Interviewer: The target is the molybdopterin synthase sulfur carrier subunit from Actinomycetota: MATVLFFAQAREAAGTGMLTSEGSTIAEVMDDLCSRLGTGFAEVAATSRVWRNGEPAGGDDPVGRTDEVAVLPPVSGG

The starting binder is a nanobody: EVQLLESGGGEVQPGGSLRLSCAASGFTLSLAEMSWYRQAPGKQREWVSTILRAGFTLYAESVKGRFTISRDNAKNTLYLQMSSLRAEDTAVYYCATSNRYGNIRDPEIYDYWGQGTLVTVKP

Computed backbone of the complex, before any changes:
Amino acid sequence: MATVLFFAQAREAAGTGMLTSEGSTIAEVMDDLCSRLGTGFAEVAATSRVWRNGEPAGGDDPVGRTDEVAVLPPVSGG
Amino acid sequence: EVQLLESGGGEVQPGGSLRLSCAASGFTLSLAEMSWYRQAPGKQREWVSTILRAGFTLYAESVKGRFTISRDNAKNTLYLQMSSLRAEDTAVYYCATSNRYGNIRDPEIYDYWGQGTLVTVKP
Repeated sequence: MATVLFFAQAREAAGTGMLTSEGSTIAEVMDDLCSRLGTGFAEVAATSRVWRNGEPAGGDDPVGRTDEVAVLPPVSGG
Repeated sequence: EVQLLESGGGEVQPGGSLRLSCAASGFTLSLAEMSWYRQAPGKQREWVSTILRAGFTLYAESVKGRFTISRDNAKNTLYLQMSSLRAEDTAVYYCATSNRYGNIRDPEIYDYWGQGTLVTVKP
């Protein structure tokens, strides 16, 4: 399971700053979180960048148990 | 290679309906986030709707309740069902996708775009 960190509006939508996910790719992690957290989170995630271990990540990037995935909503007011 | 091809555009009276199609090749559509955008003459390209990999659907406020995004995984095709069409819906409609995560309302995140299909709603 990887650690998923939520920032700003993503933290508010998730109701927590952190969860774990059993997904083995970024896409699987994001699918897992959207299913568990529902539409409100899915809307925020859809406008968010996703990083793995501090670097921009694509959906096919692998995720292991020591990885940290960050969900980063836009920082500008909007 | 990834290719997207829109079809289904045409001329329609106000209040009418159209269904747009976006045929995808070179990737499995159900494993991607897919978006519809539109661009009216003299205006910036505008986000319309997105379907997420998990199946959640999202809509711009101006089209909520009138447009429905969907997909047919067997045909590898994305759809936009438009109803209650208005003159301000006149635009070229595009489908788009990306291998990157980012703001679905920002057209710069999309790596692949179709050629577009024109929808004209008569005044």

Where do the two meet?

Designer: On a largely helical face of the target and the strand and loops beside it. Numbering is sequential along each chain. In the binder's CDR2 loop, R53 forms a salt bridge with target D31, while L52, A54, F56 and L58 cover the target's surface from D31 to E43. In CDR3, Y101 nestles among target I26, M30, V50, G58 and G59, and N103 and I104 meet target T47 and A46. All structures and binding outcomes here are computational estimates, and none has been measured.

Interviewer: What does I104L do in CDR3?

Designer: It ranks about the same, so the starting design remains the current lead. Either residue rests against target A46 and makes a backbone-to-backbone hydrogen bond with it. That bond needs no particular side chain, which may be why exchanging these similar hydrophobic residues matters so little.

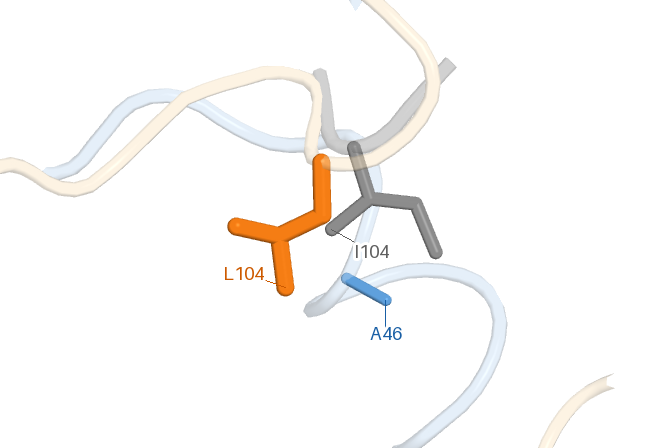
I104L beside target A46, with the old side chain in gray, the new one in orange and the target in blue. Dashes in these pictures mark polar contacts in a single prediction; the text counts only contacts that most of the models share.

Interviewer: And Y101E, in the same loop?

Designer: Predicted binding is weaker. Tyrosine lies against the hydrophobic side chains of target I26, M30 and V50, whereas the glutamate design has no reliable pose. A negative charge is probably a poor substitute for an aromatic ring in such greasy surroundings.

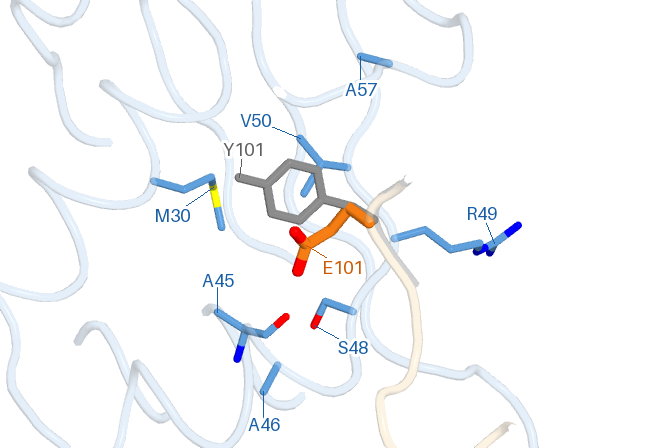
Y101E laid onto the earlier design's pose, near target M30, S48, R49 and V50.

Interviewer: How about Y101S?

Designer: It ranks worse, and Y101 stays. Serine keeps a hydroxyl but gives up the ring that spans the target's hydrophobic patch. Lost packing is a plausible cause, though the model is too uncertain to show what serine touches.

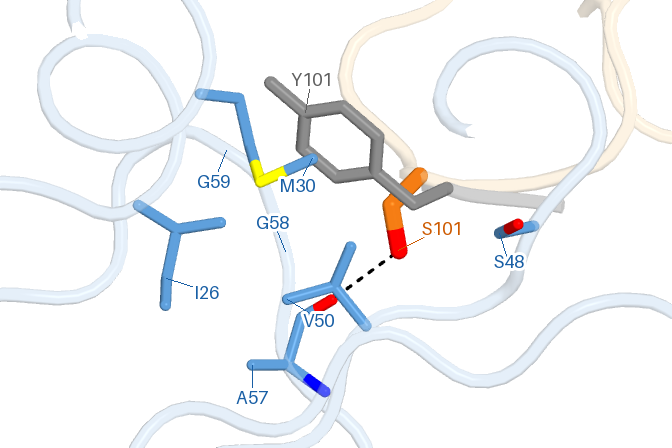
Y101S among target I26, M30, V50, G58 and G59.

Interviewer: What happens with L58F in CDR2?

Designer: It comes out ahead in the prediction and becomes the current lead. Leucine touches only target E43, while phenylalanine extends across A42, E43 and A46. Alanines leave a fairly flat, nonpolar stretch of helix, which likely suits a broad ring. Elsewhere, binder N99 gains a backbone hydrogen bond with target G59, and binder F56 loses touch with target S35, so the benefit may not be purely local.

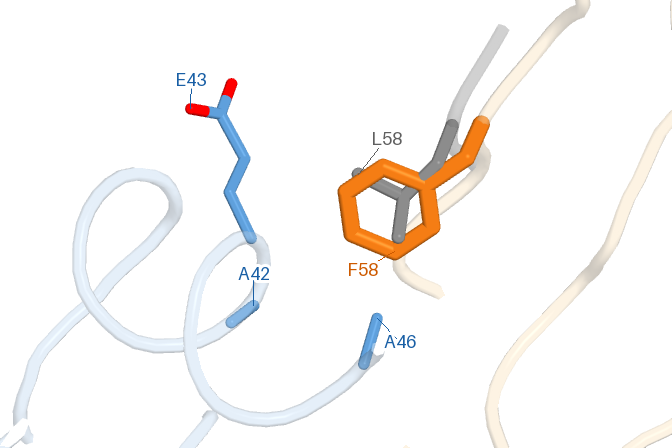
L58F alongside target A42, E43 and A46.

Interviewer: With F58 in place, what about R53K in CDR2?

Designer: It ranks far worse. Arginine leans on target A27 and D31 and forms the salt bridge with D31, but the lysine design cannot be placed with confidence. Both residues are positive, so charge alone seems insufficient. The shape and hydrogen-bonding geometry of arginine's flat end may matter more.

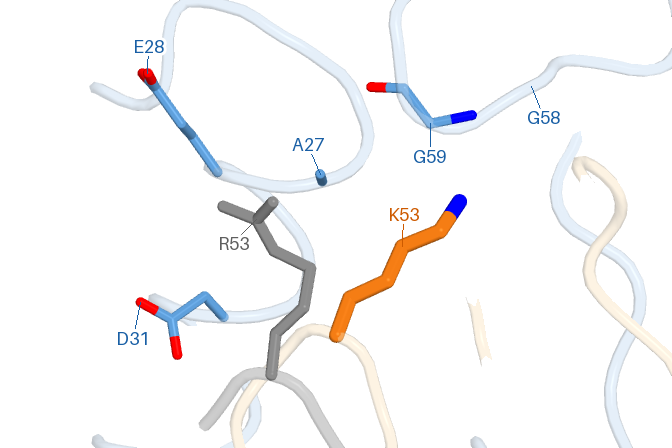
R53K near target A27, E28 and D31.

Interviewer: And its neighbor, with A54T?

Designer: The calculation strongly disfavors it. Alanine only grazes target D31, C34 and S35, and threonine makes fuller contact with D31. Those contacts do not explain the drop. One possibility is that a branched side chain is awkward so close to the helix.

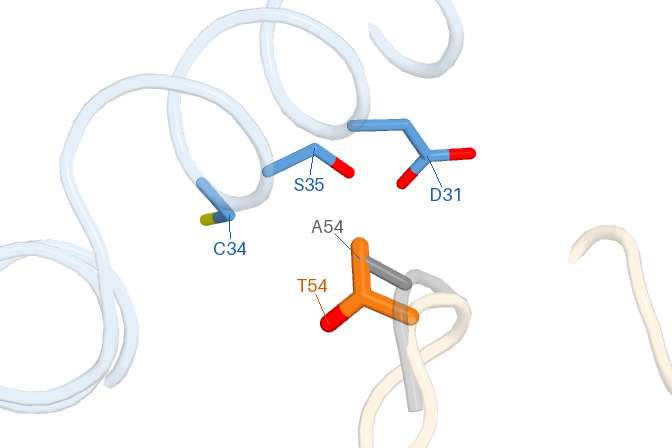
A54T beside target D31, C34 and S35.

Interviewer: Further along CDR2, how does F56Q fare?

Designer: Predicted binding is much weaker. Phenylalanine covers target C34, G38, T39 and A42, where one helix turns into the next. Glycine has no side chain, so a ring can lie close to the backbone there. The glutamine design yields no dependable pose, and a flexible, polar side chain probably cannot provide the same cover.

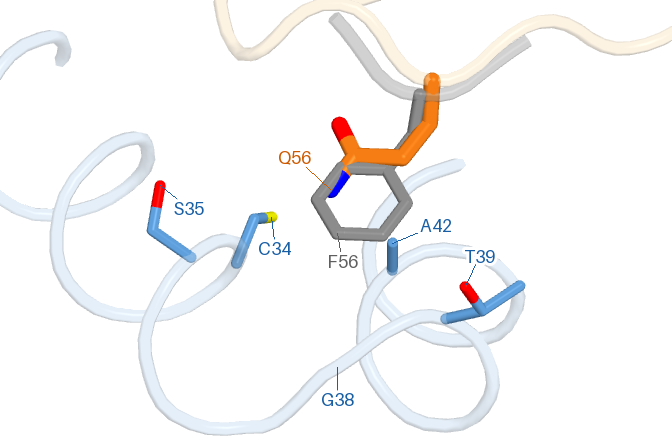
F56Q with target C34, G38, T39 and A42.

Interviewer: What if the replacement is hydrophobic, as in F56M?

Designer: That also falls far behind in the prediction. Its placement is uncertain, so nothing shows that methionine takes over the ring's contacts. The result suggests that this surface needs a flat, rigid shape as well as nonpolar character.

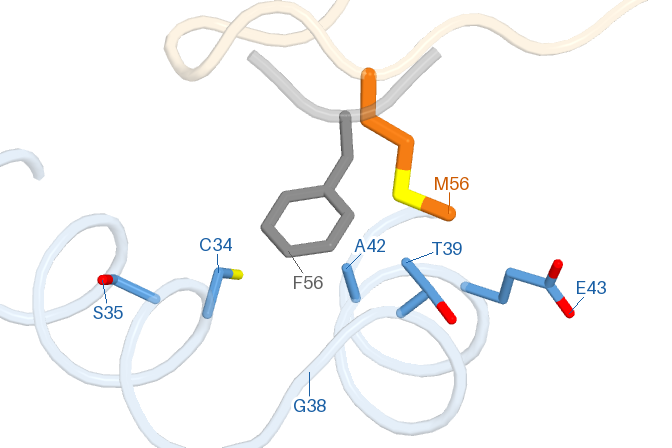
F56M near target C34, G38, T39, A42 and E43.

Interviewer: What does F56P give?

Designer: The predicted effect is negative. Proline retains target A42 but does not reach C34, G38 or T39, and binder Y101 also loses contact with target G59. Proline's small ring folds back onto its own backbone, so it likely cannot stand in for a projecting aromatic one.

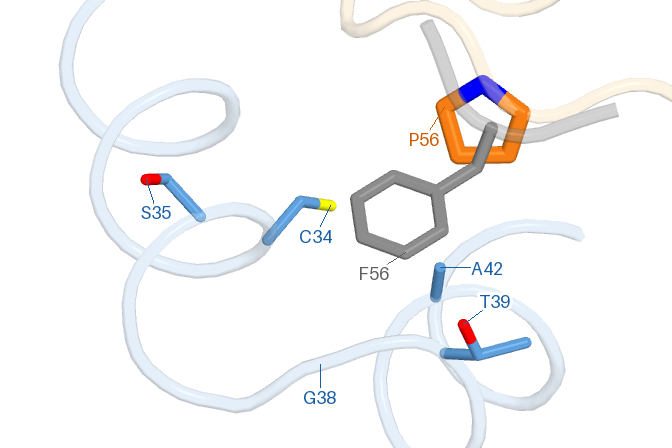
F56P with target C34, G38, T39 and A42.

Interviewer: And F56S?

Designer: It ranks far below the current lead. No trustworthy arrangement emerges, and serine is presumably too small and polar to cover the target from C34 to A42 as phenylalanine does.

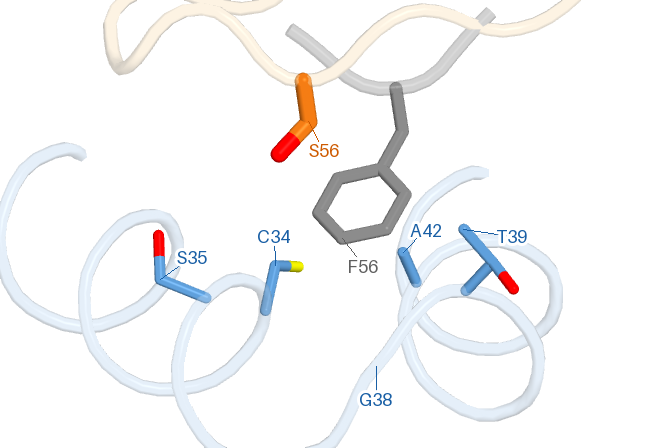
F56S beside target C34, S35, G38, T39 and A42.

Interviewer: How does F56N compare with the current lead?

Designer: It is disfavored by the calculation, so F56 stays. Like proline, asparagine keeps only the contact with target A42. The contacts do not explain why these two suffer less than glutamine, methionine or serine, but every one of these replacements lacks the aromatic ring.

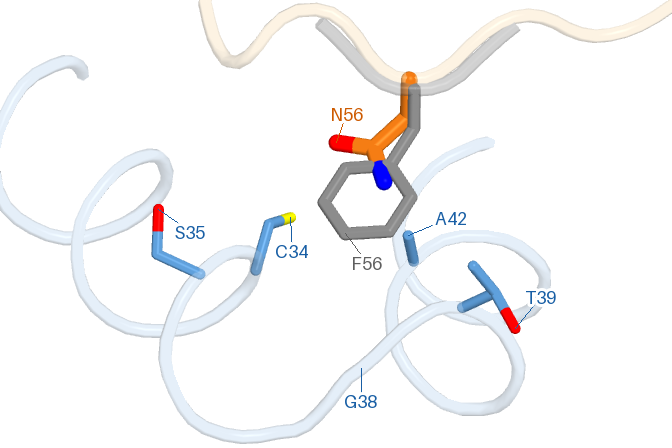
F56N near target C34, G38, T39 and A42.

Interviewer: Back at binder position 53, what about R53H?

Designer: Predicted binding is stronger, and the current lead now carries R53H+L58F. Histidine keeps the contacts with target A27 and D31, with a hydrogen bond to D31 replacing the salt bridge. Binder A54 gains a hydrogen bond from its backbone to target D31 and a contact with C34. Binder N99 now touches target G58, although Y101 loses target G59.

A compact ring may let CDR2 settle closer to the helix. Histidine and arginine both offer a flat group that donates hydrogen bonds, which could explain why they rank above lysine.

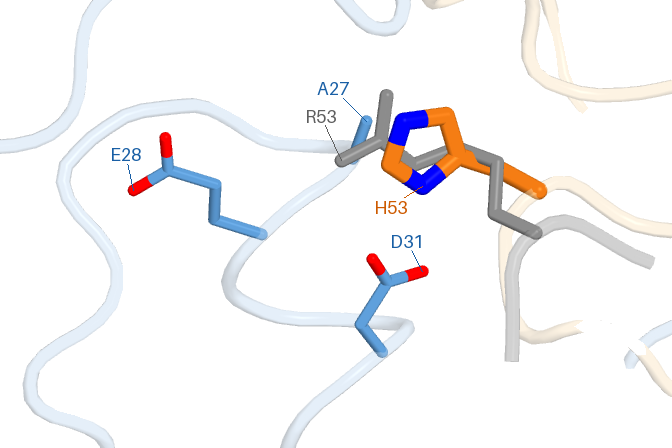
R53H beside target A27, E28 and D31.

Interviewer: What does N99D do in CDR3?

Designer: It comes out behind in the prediction. Asparagine touches target G58, pairs backbones with G59 and hydrogen-bonds to D60. Aspartate keeps only the backbone bond. Its side chain cannot donate a hydrogen bond and brings a negative charge near target D60, which probably outweighs a contact gained between binder N103 and target T47.

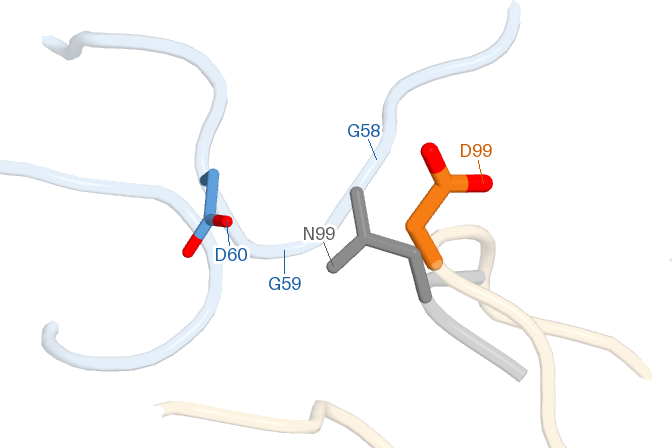
N99D next to target G58, G59 and D60.

Interviewer: And E33R, in CDR1?

Designer: This design ranks worse. Glutamate only brushes target A45 and A46, and arginine just skims A46. Elsewhere, binder Y101 gains target R49 and G59, and binder N103 gains target T47, while binder A54 loses target C34. These shifts give no clear explanation, and they show that added contacts need not improve a prediction.

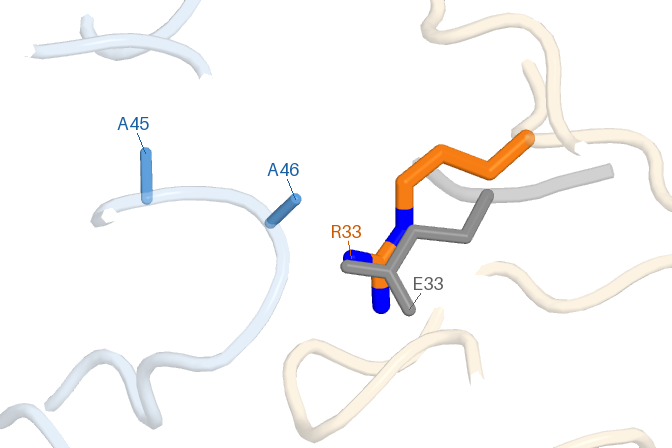
E33R near target A45 and A46.

Interviewer: How does A54V fare in CDR2?

Designer: The predicted effect is strongly negative. In the current lead, alanine sits against target D31 and C34, with its backbone hydrogen-bonded to D31. The valine design has no reliable placement. Valine and threonine differ in polarity but both branch next to the backbone, so crowding is a reasonable inference for both.

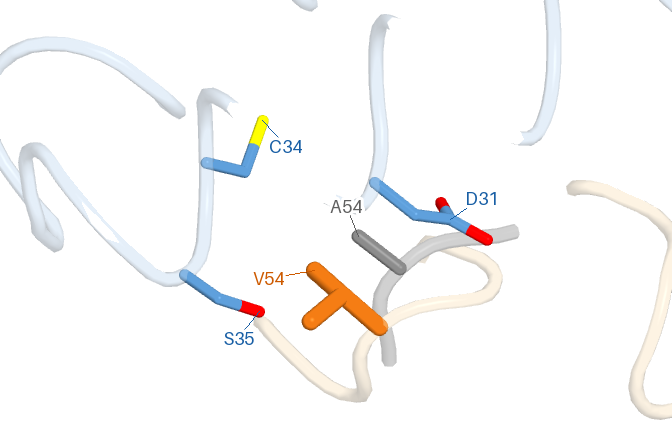
A54V beside target D31, C34 and S35.

Interviewer: Returning to CDR3, what about Y101T?

Designer: It ranks far worse. Threonine touches target R49 and V50 and hydrogen-bonds to the V50 backbone, but gives up tyrosine's contacts with I26 and M30. Binder N103 gains target T47, and binder A54 loses target C34. The new hydrogen bond apparently cannot make up for leaving much of the hydrophobic patch uncovered.

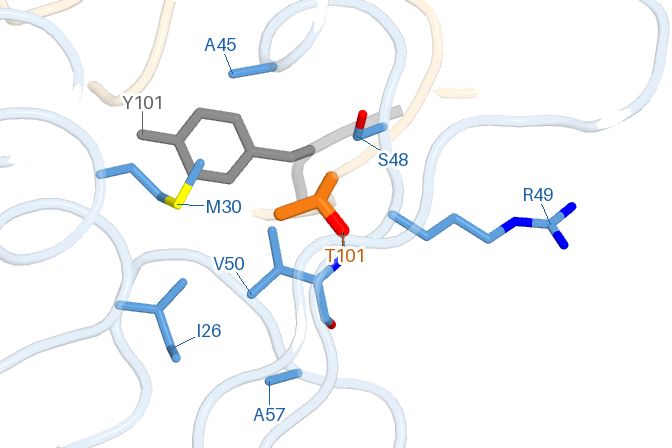
Y101T among target I26, M30, R49 and V50.

Interviewer: And a longer side chain, with Y101R?

Designer: Predicted binding is much weaker, and the pose is unresolved. Arginine has reach, but would bring a charge to where tyrosine meets target I26, M30 and V50. Taken with glutamate, serine and threonine, it suggests that this patch prefers a large, uncharged ring.

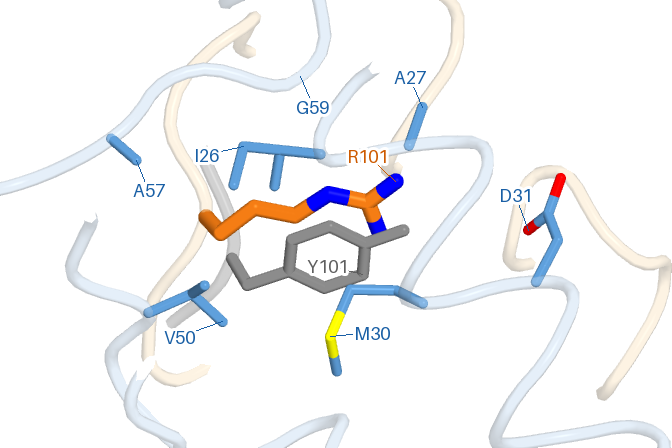
Y101R near target I26, M30, D31 and V50.

Interviewer: What does the CDR2 mutation L52Y do?

Designer: The calculation favors it, and it joins the current lead. Leucine is only in glancing contact with target A42 and A46. Tyrosine lies against C34, A45 and A46 and hydrogen-bonds to the A45 backbone, so it seems to fill unused space while adding a polar anchor. Binder L31 also gains target A27, and binder H53 gains target M30 and C34. Binder A54 stops packing against target D31 but keeps its hydrogen bond there.

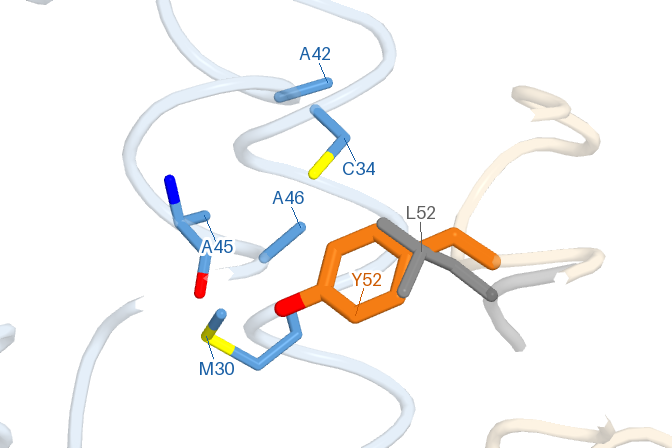
L52Y with target M30, C34, A42, A45 and A46.

Interviewer: Which design is best overall?

Designer: The one carrying L52Y+R53H+L58F, all in CDR2. It ranks far better than the start, and its interface is predicted with confidence. Its sequence is: EVQLLESGGGEVQPGGSLRLSCAASGFTLSLAEMSWYRQAPGKQREWVSTIYHAGFTFYAESVKGRFTISRDNAKNTLYLQMSSLRAEDTAVYYCATSNRYGNIRDPEIYDYWGQGTLVTVKP

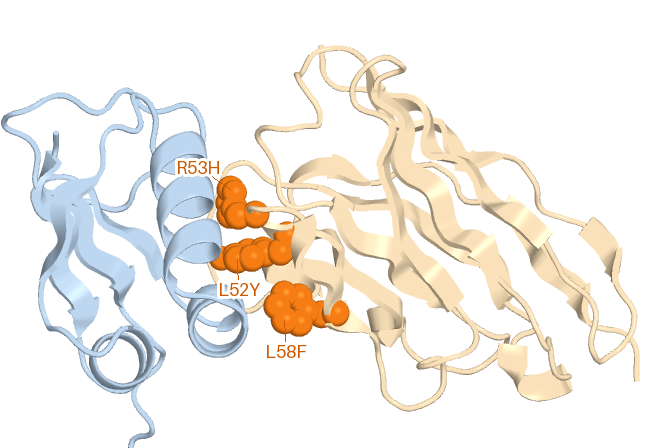
The whole final complex, with the target in pale blue, the binder in pale orange and the side chains of L52Y+R53H+L58F as orange spheres.

Interviewer: So what does this target want from a binder?

Designer: The predictions favor aromatic side chains spread over its helical face. In CDR2, Y52 covers target C34, A45 and A46 and bonds to the backbone, F56 covers the turn around target G38, and F58 lies along target A42, E43 and A46. At target D31, they favor hydrogen bonds from a compact H53 and from the backbone of a small A54.

In CDR3, they favor Y101 on the hydrophobic patch of target I26, M30 and V50, and a neutral, hydrogen-bonding N99 beside target G59 and D60. Binder G102 and I104 add backbone bonds to target S48 and A46, and leucine serves about equally at 104.

On the binder, the predictions argue against branching at 54, lysine at 53, aspartate at 99 and arginine at 33, and against giving up the aromatic ring at 56 or 101.